# Tuning a helical minibinder against a phosphotransferase IIA component

The target, a glucose-specific phosphotransferase enzyme IIA component from Tissierellales: MLNLIKKKNEELYSIANGEVISITRVNDKLFAKKLLGDGVAFLLSDGKIYSPCDAEVVMVAETKHAIGLKTKNGSELLIHLGFDTVNLNGEGFSVFVKAGDKVKRGTKLLEVNLKFMNSKKIDLTTPMILTNGDEYSLNILKSNQKVSLNDIIIKLEKKQ

The starting binder, a 69-residue miniprotein: SPKPRLEILHNIYEDIKARERLAELIKTASGKDRKKYEKEFNEKKKQFEEAAAEFAEVLKQRAKERGDN

Predicted complex (target, then binder):
Amino acid sequence: MLNLIKKKNEELYSIANGEVISITRVNDKLFAKKLLGDGVAFLLSDGKIYSPCDAEVVMVAETKHAIGLKTKNGSELLIHLGFDTVNLNGEGFSVFVKAGDKVKRGTKLLEVNLKFMNSKKIDLTTPMILTNGDEYSLNILKSNQKVSLNDIIIKLEKKQ
Amino acid sequence: SPKPRLEILHNIYEDIKARERLAELIKTASGKDRKKYEKEFNEKKKQFEEAAAEFAEVLKQRAKERGDN
């Protein structure tokens, strides 16, 4: 175990029960071209979103459709619920955290009313992206498959 | 402490999406509605420019902390 002290790895668990897909397959050009960062996206089976790691909540969008997390090693994660969902003005979202909160892996962050969203034909595909990838290496361990909250999806390693 | 990079990037993303929507509305609008949408478009463009400048400053500060220039 001697070399574990020299590098700090962070594991990101699935944020949802459902399916993880490649970020390049989402129906939003800015996310799909990785202009905001590399990562994955989730298809939600039950509309519940959980923290992928121990982190601090650093942003909750005013309209509740996005959450930003900062990990212990300083990586920054954007979780964005659906596309064009800012225009819902918070309807259909219930948020259980606020900026400044410290959360553990598996803490419930947000719930989406799937019935409401389906009735409005909303694309709820949910990116999770690393926004400071110049400072962290990202290794995607799972893609295009069913996942649950106990699945590790991504390993992060600080670049030095 | 400076605003996290993710918040600045998220604001840039939403400004781009809003301007794209307004550009589509302008194509078919006339009169007062068109002028309203054009005003909103220019406001979002200014917001984007401010966010882009803020993002550039964040990158500069991070490079300085690493010893890069």
């Amino acid at each position: 175990m001697l070399n574990l002290i020299k590098k700090k790895n962070e594991e990101l668990y699935s944020i949802a029960n459902g399916e993880v897909i490649s970020i390049t397959r989402v129906n939003d050009k800015l996310f799909a071209k990785k202009l905001l960062g590399d990562g994955v996206a989730f298809l939600l089976s039950d509309g519940k979103i959980y923290s992928p790691c121990d982190a601090e909540v650093v942003m909750v969008a005013e309209t509740k459709h996005a959450i930003g997390l900062k990990t212990k090693n300083g990586s920054e994660l954007l979780i964005h619920l659906g596309f064009d969902t800012v225009n819902l003005n918070g309807e259909g979202f219930s948020v259980f955290v606020k900026a400044g909160d410290k959360v553990k892996r598996g803490t419930k962050l947000l719930e989406v009313n799937l019935k409401f969203m389906n009735s409005k034909k909303i694309d709820l595909t949910t990116p999770m992206i690393l926004t400071n990838g110049d400072e962290y290496s990202l290794n995607i361990l799972k893609s295009n498959q069913k996942v649950s909250l106990n699945d590790i999806i991504i390993k992060l390693e600080k670049k030095q | 402490s400076p605003k996290p990079r993710l918040e600045i990037l998220h604001n840039i993303y939403e400004d781009i999406k809003a301007r794209e929507r307004l550009a589509e509305l302008i194509k078919t609008a006339s009169g007062k509605d068109r002028k309203k949408y054009e005003k909103e478009f220019n406001e979002k463009k200014k917001q984007f420019e401010e966010a882009a400048a803020e993002f550039a400053e964040v990158l500069k500060q991070r490079a300085k902390e690493r010893g890069d220039n």

The site was a largely hydrophobic patch, built from the target's strand residues V58, M59, A66 and L78 together with L30, F31 and L36. Histidines H65 and H80 sat alongside, as did the acids D28, E76, D84, D134 and E135. The binder laid its first helix across this surface, while its second helix reached D134 and E135.

All structures here were modelled, and every effect on binding is a computer's judgement of the predicted interface rather than a measurement. Each step mutated the current lead, initially the starting binder, and was compared with it.

## The first helix and the margins of the site

Step 1 was P4→V + L6→Q. The binder's P4, in the opening loop, rested on the target's V58. L6, in the first helix, lay against the target's V58, M59, G68, E76 and T131, with a backbone hydrogen bond to E76. The predicted effect was negative, and the pair was dropped. V4 still touched V58, but Q6 gave up V58 and M59 and hydrogen-bonded to the target backbone at L69 and L77. Those bonds may have been poor payment for burying a polar amide where leucine had been.

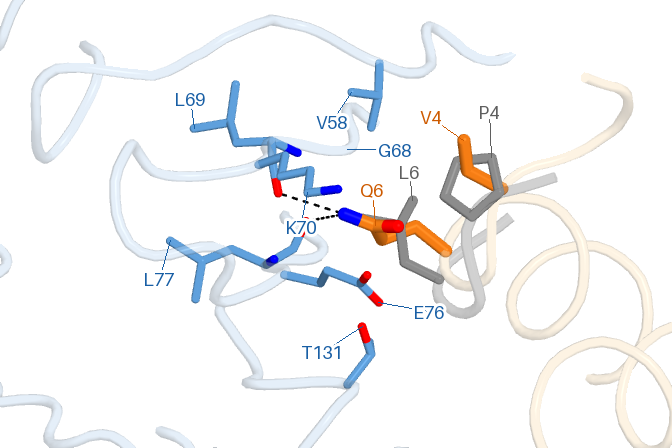
P4→V + L6→Q near the target's V58, G68, E76 and T131, with old side chains gray, new ones orange and target residues blue. Dashes in these pictures mark polar contacts in a single prediction; some don't hold up in repeat predictions, and the text doesn't count them.

Step 2 tried I16→V + Q61→E. I16 leaned on the target's L30, while Q61, in the second helix, had no stable partner. The predicted effect was neutral, so the lead stayed. Valine still reached L30 and E61 found no partner, suggesting that a smaller hydrophobic group sufficed at position 16.

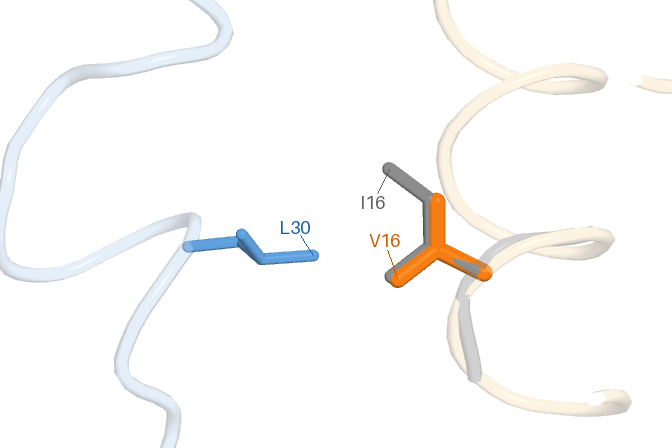
I16→V beside the target's L30.

In step 3, R5→E + L9→S changed two first-helix residues. R5 had touched the target's N132 and formed salt bridges with D134 and E135; L9 had nestled against L36 and T131. This variant was set aside, its predicted effect negative. E5 placed an acid near the target's D134, and S9 only grazed the leucine's former partners. Charge repulsion, lost packing or both could have been responsible.

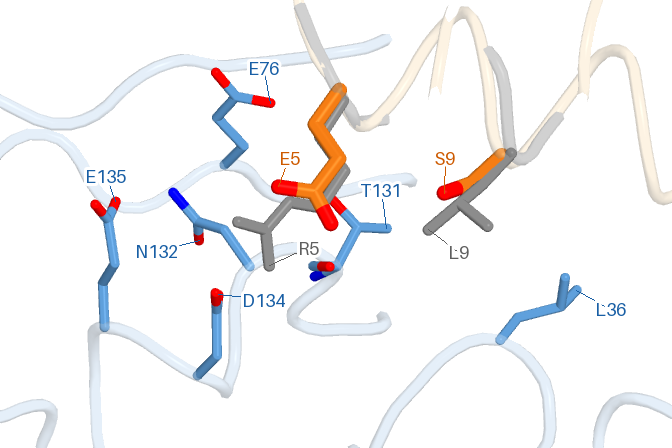
R5→E + L9→S near the target's L36, T131, D134 and E135.

Step 4, K35→E + N69→Q, altered a second-helix residue and the binder's C-terminus, neither in regular contact with the target. Predicted binding was essentially unchanged, and neither mutation was kept. The replacements also stayed off the interface, although the binder's H10 lost a hydrogen bond to the target's H65.

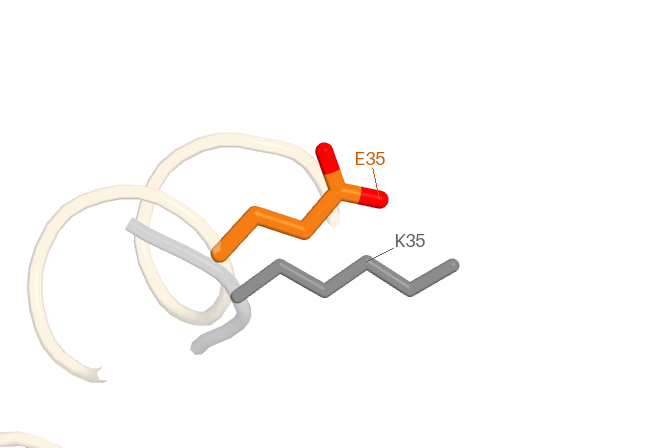
K35→E, with no target residue close enough to draw.

## The centre of the patch

Step 5 combined L6→F + H10→D. L6 sat on the target's strands, and H10 packed against its A66 and L78 while hydrogen-bonding to H65 and H80. The predicted effect was strongly negative, and the lead held. F6 retained the leucine's neighbours and added L78, whereas D10 lost A66 and H80. Replacing a ring with a short acid in a partly hydrophobic spot was a plausible cost, though phenylalanine's bulk may also have mattered.

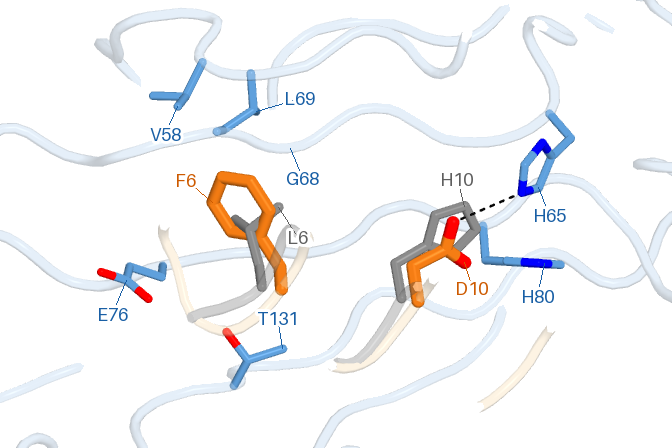
L6→F + H10→D among the target's V58, H65, E76 and H80.

Step 6 was L6→F + Y13→R. Further along the helix from the strand-bound L6, Y13 lay against the target's D28, L30, F31, L36 and H80 and hydrogen-bonded to D28. The pair had a large negative predicted effect and was discarded. The model could no longer place the binder reliably, so there were no new contacts to read. Arginine was probably a poor substitute for a flat ring among hydrophobic residues, but F6 remained a suspect too.

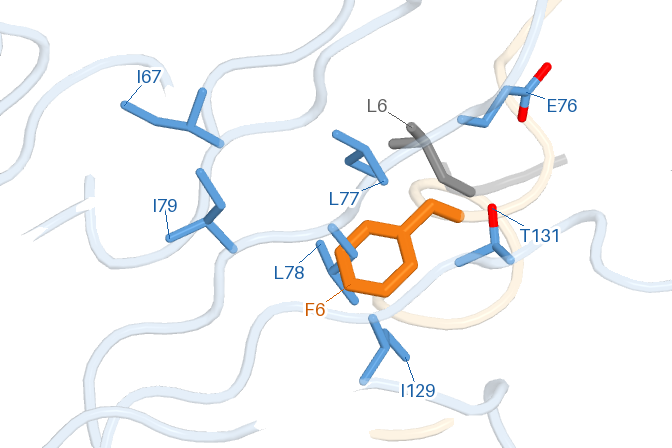
L6→F laid onto the earlier design's pose, near the target's E76, L77, L78 and T131.

L9→Y + Y13→D made up step 7, replacing the leucine on the target's L36 and T131 and the tyrosine over L30 and F31. Here the predicted effect was sharply negative, again with no trustworthy binding pose, and the lead was unchanged. Tyrosine may have crowded position 9, while D13 would have removed the ring and brought a like charge toward the target's D28.

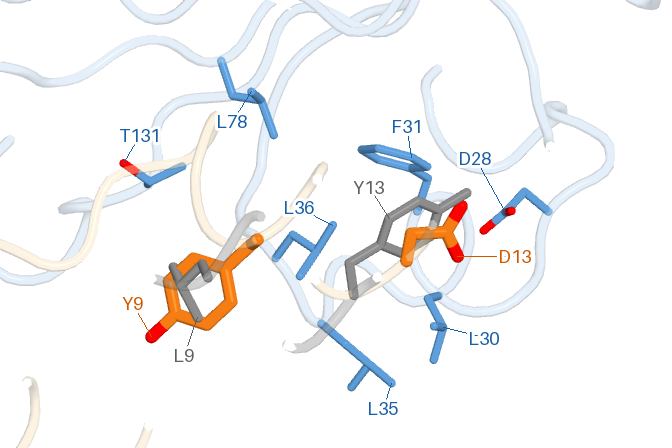
L9→Y + Y13→D laid onto the earlier design's pose, near the target's D28, L30, F31 and L36.

Step 8 paired E7→M + Y13→H. E7 had rested on the target's M59, and Y13 had covered the L30, F31 and L36 cluster. The predicted effect was about nil, and the pair was not adopted. M7 still met M59, while H13 preserved the hydrogen bond to D28 and most of the tyrosine's packing. A flat ring able to hydrogen-bond seemed to be what position 13 needed.

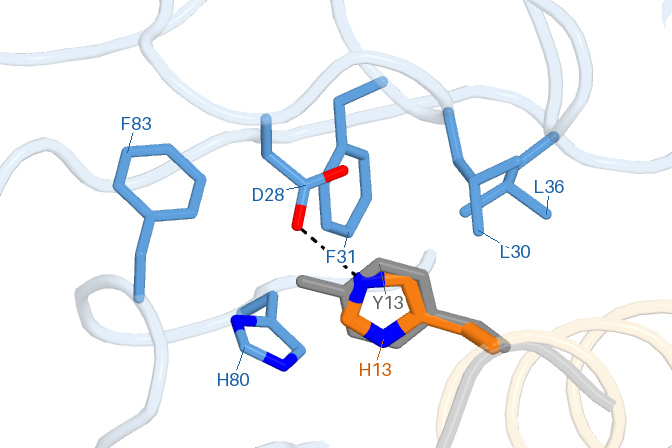
Y13→H among the target's D28, L30, F31, L36 and H80.

For step 9 the mutations were P4→V + E14→P. P4 touched the target's V58; E14 hydrogen-bonded to its H65 and lay against V86. A strongly negative predicted effect ruled the pair out, and the binder's placement became uncertain. Proline lacks the backbone NH that a helix needs, so it may have distorted the binding helix as well as removing the link to H65.

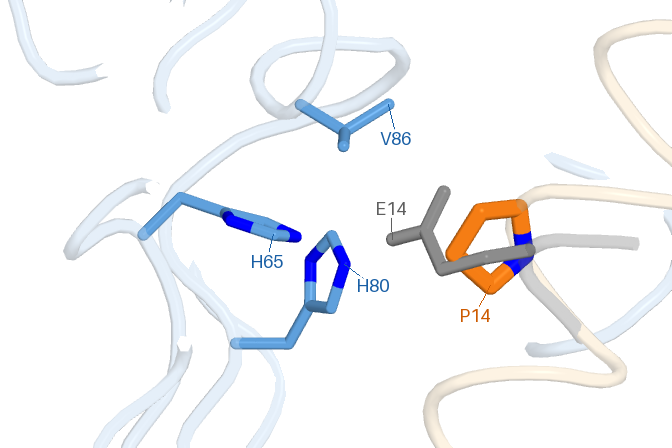
E14→P near the target's H65, H80 and V86.

## The second helix and the flanks of the first

Step 10 introduced D15→L + R66→H. D15, in the first helix, had no lasting target contact, while R66, in the second, formed salt bridges with the target's D134 and E135. The predicted effect was positive, and this became the current lead. Neither new residue held a steady contact; the binder's H10 gained packing against the target's H80 and lost its bond to H65. The contacts did not explain the gain. Leucine favors helices more than aspartate does, which might have helped, but the mutations were never separated.

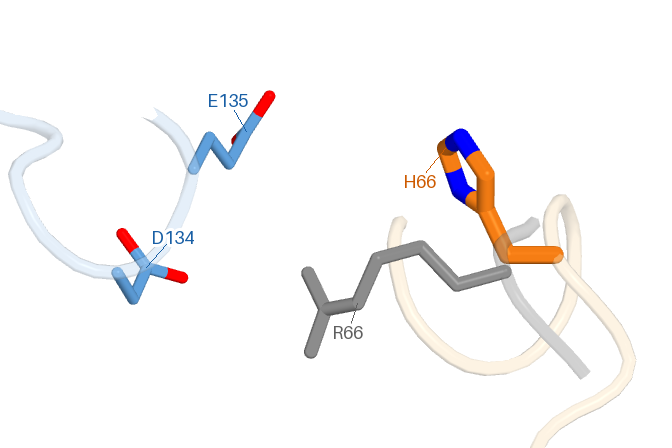
R66→H near the target's D134 and E135.

Step 11 applied L6→R + E14→A to that lead, changing the leucine on the target's strands and the glutamate by its H65 and V86. The predicted effect was heavily negative, with no dependable pose, and both were dropped. Arginine would have forced a long, charged chain into a hydrophobic seat, and alanine could not supply the hydrogen bond to H65.

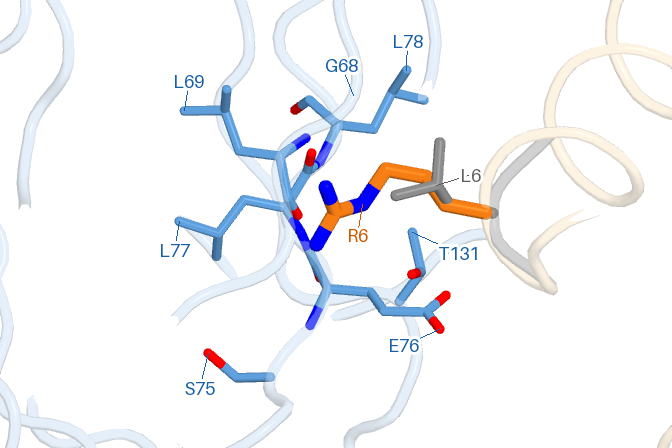
L6→R laid onto the earlier design's pose, near the target's G68, E76, L78 and T131.

Step 12 was A52→L + L59→E, at two second-helix positions without steady target contacts. Its predicted effect was positive, and both joined the current lead. The new side chains stayed off the target too, but the binder's R5 traded its salt bridges with D134 and E135 for one with E76, adding a hydrogen bond to the backbone of T131. L6 let go of V58. The mutations may have acted indirectly, by adjusting how the helices sat together.

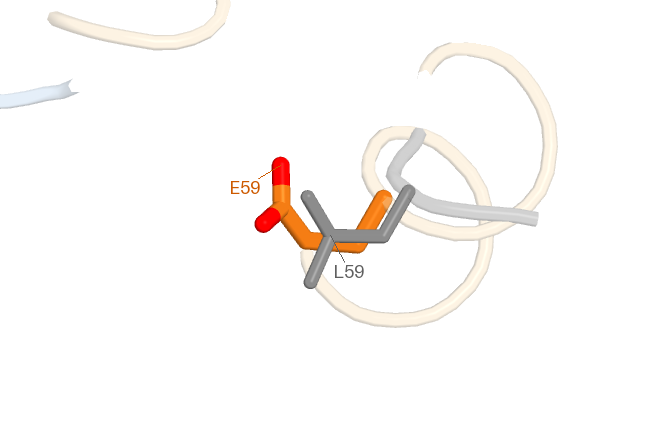
L59→E, with no target residue near enough to be shown.

## The first helix and its polar neighbours

Step 13 tested R5→Y + L9→R. R5 now engaged the target's E76, T131 and N132, and L9 still lay on L36 and T131. The result was a large negative predicted effect, leaving the lead in place. Y5 packed against T131 and N132 but could form no salt bridge. R9 touched L36 and hydrogen-bonded to the target backbone at L35 and T131. Those bonds apparently did not offset losing the charge pair, the compact leucine or both.

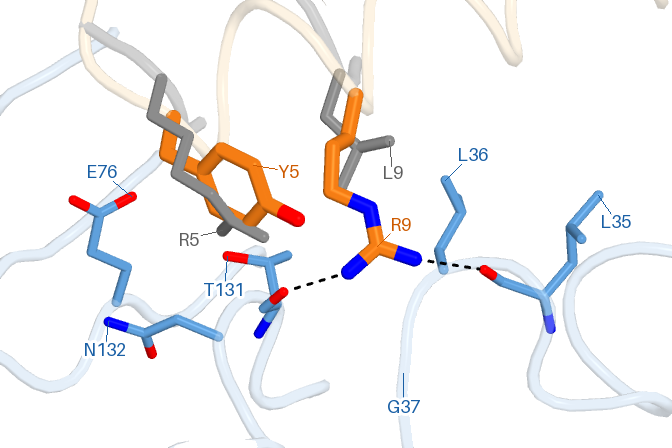
R5→Y + L9→R near the target's L35, L36, E76, T131 and N132.

In step 14 the pair was H10→E + E14→L. H10 packed against the target's M59, A66, L78 and H80, with a hydrogen bond to H80, and E14 met H65 and V86. The predicted effect came out negative, so neither was retained. E10 bonded to both target histidines but lost the ring's packing, while L14 kept only V86. Hydrogen bonds alone seemed insufficient at position 10, as did packing alone at 14.

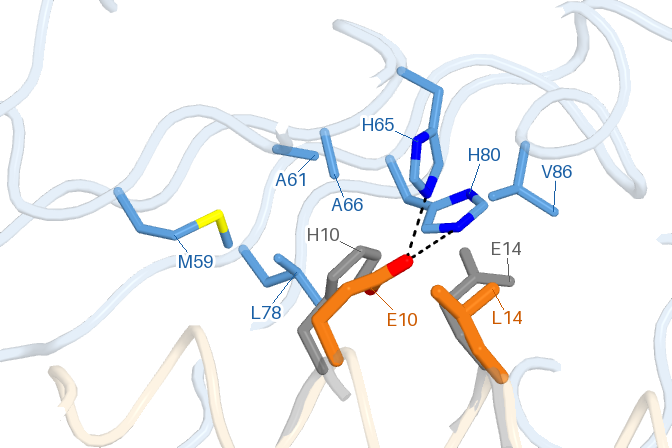
H10→E + E14→L near the target's H65, A66, L78, H80 and V86.

Step 15 swapped basic residues with K17→R + R21→K. K17 formed salt bridges with the target's D28 and D84, and R21 just brushed N87. The predicted effect was neutral, and the lead stood. R17 kept the salt bridges and also touched L30, while K21 remained marginal. Either positive side chain appeared to serve between the target's acids.

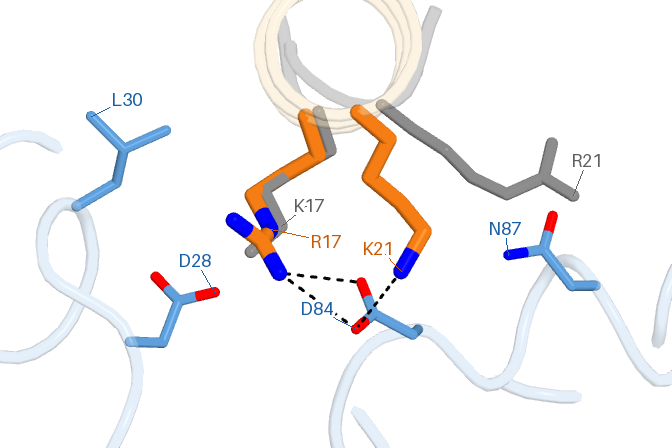
K17→R + R21→K near the target's D28, L30, D84 and N87.

E7→D + E14→R followed in step 16. E7 lay on the target's M59, and E14 reached H65 and V86. The variant was rejected with a strongly negative predicted effect. D7 still touched M59, but R14 made no stable contact. That pointed toward position 14, although aspartate's weaker helix preference could have contributed.

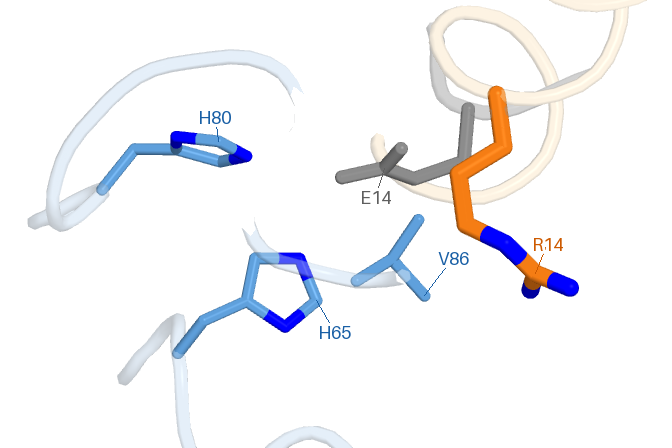
E14→R near the target's H65, H80 and V86.

Step 17, H10→G + E14→K, replaced the ring over the target's A66, L78 and H80 and the acid bonded to its H65. The predicted effect was steeply negative, and the lead did not change. G10 lost its hold on the target, and K14 retained V86 without the hydrogen bond. Glycine probably left a gap and loosened the helix.

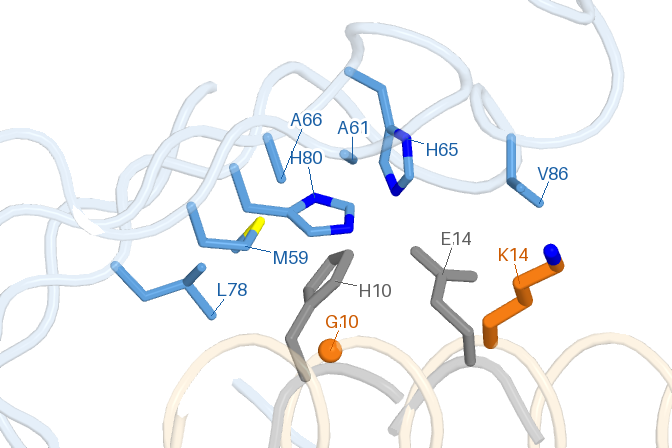
H10→G + E14→K near the target's M59, H65, A66, H80 and V86.

Step 18 was L6→H + K17→E. In this lead, L6 packed against the target's M59, G68, E76, L77 and L78, and K17 paired with D28 and D84. With a strongly negative predicted effect and no reliable pose, the pair was discarded. A polar ring may have fitted the leucine's seat badly, and E17 would have turned attraction to the target's acids into repulsion.

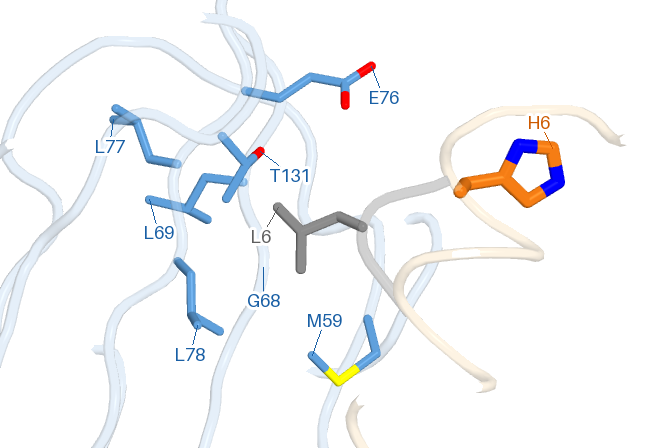
L6→H laid onto the earlier design's pose, near the target's M59, G68, E76 and L78.

## What this surface asks of a binder

The best design was the lead from step 12, carrying D15→L + R66→H + A52→L + L59→E: SPKPRLEILHNIYELIKARERLAELIKTASGKDRKKYEKEFNEKKKQFEEALAEFAEVEKQRAKEHGDN

Its predicted binding was far better than the starting binder's, and its interface was modelled with confidence. Among the changed residues, only H66 touched the target in this final model, at E135.

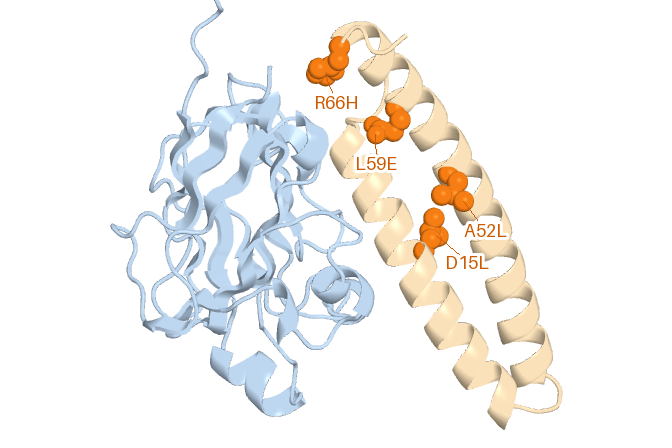
The final complex, with the target pale blue, the binder pale orange and side chains that differ from the start as orange spheres.

Because mutations came in pairs, each position's preference is an inference. The predictions favor a helix presenting leucine at 6 to the target's strands and leucine at 9 to L36 and T131. They favor histidine at 10, combining packing with a hydrogen bond to the target's H80, and a polar aromatic ring at 13, tyrosine or histidine, over L30 and F31.

Around that core, they favor arginine at 5 near the target's E76, glutamate at 14 for H65, and lysine or arginine at 17 between D28 and D84. The binder's R62 also paired with D134 and E135 but was never varied. Positions 7 and 16 accepted methionine and valine, respectively, and the gains came from outside the core, with the first helix's contact residues intact.

The predictions argue against polar or bulkier replacements for the core leucines, charged side chains in place of the rings, acids facing the target's acids, and proline or glycine within the binding helix.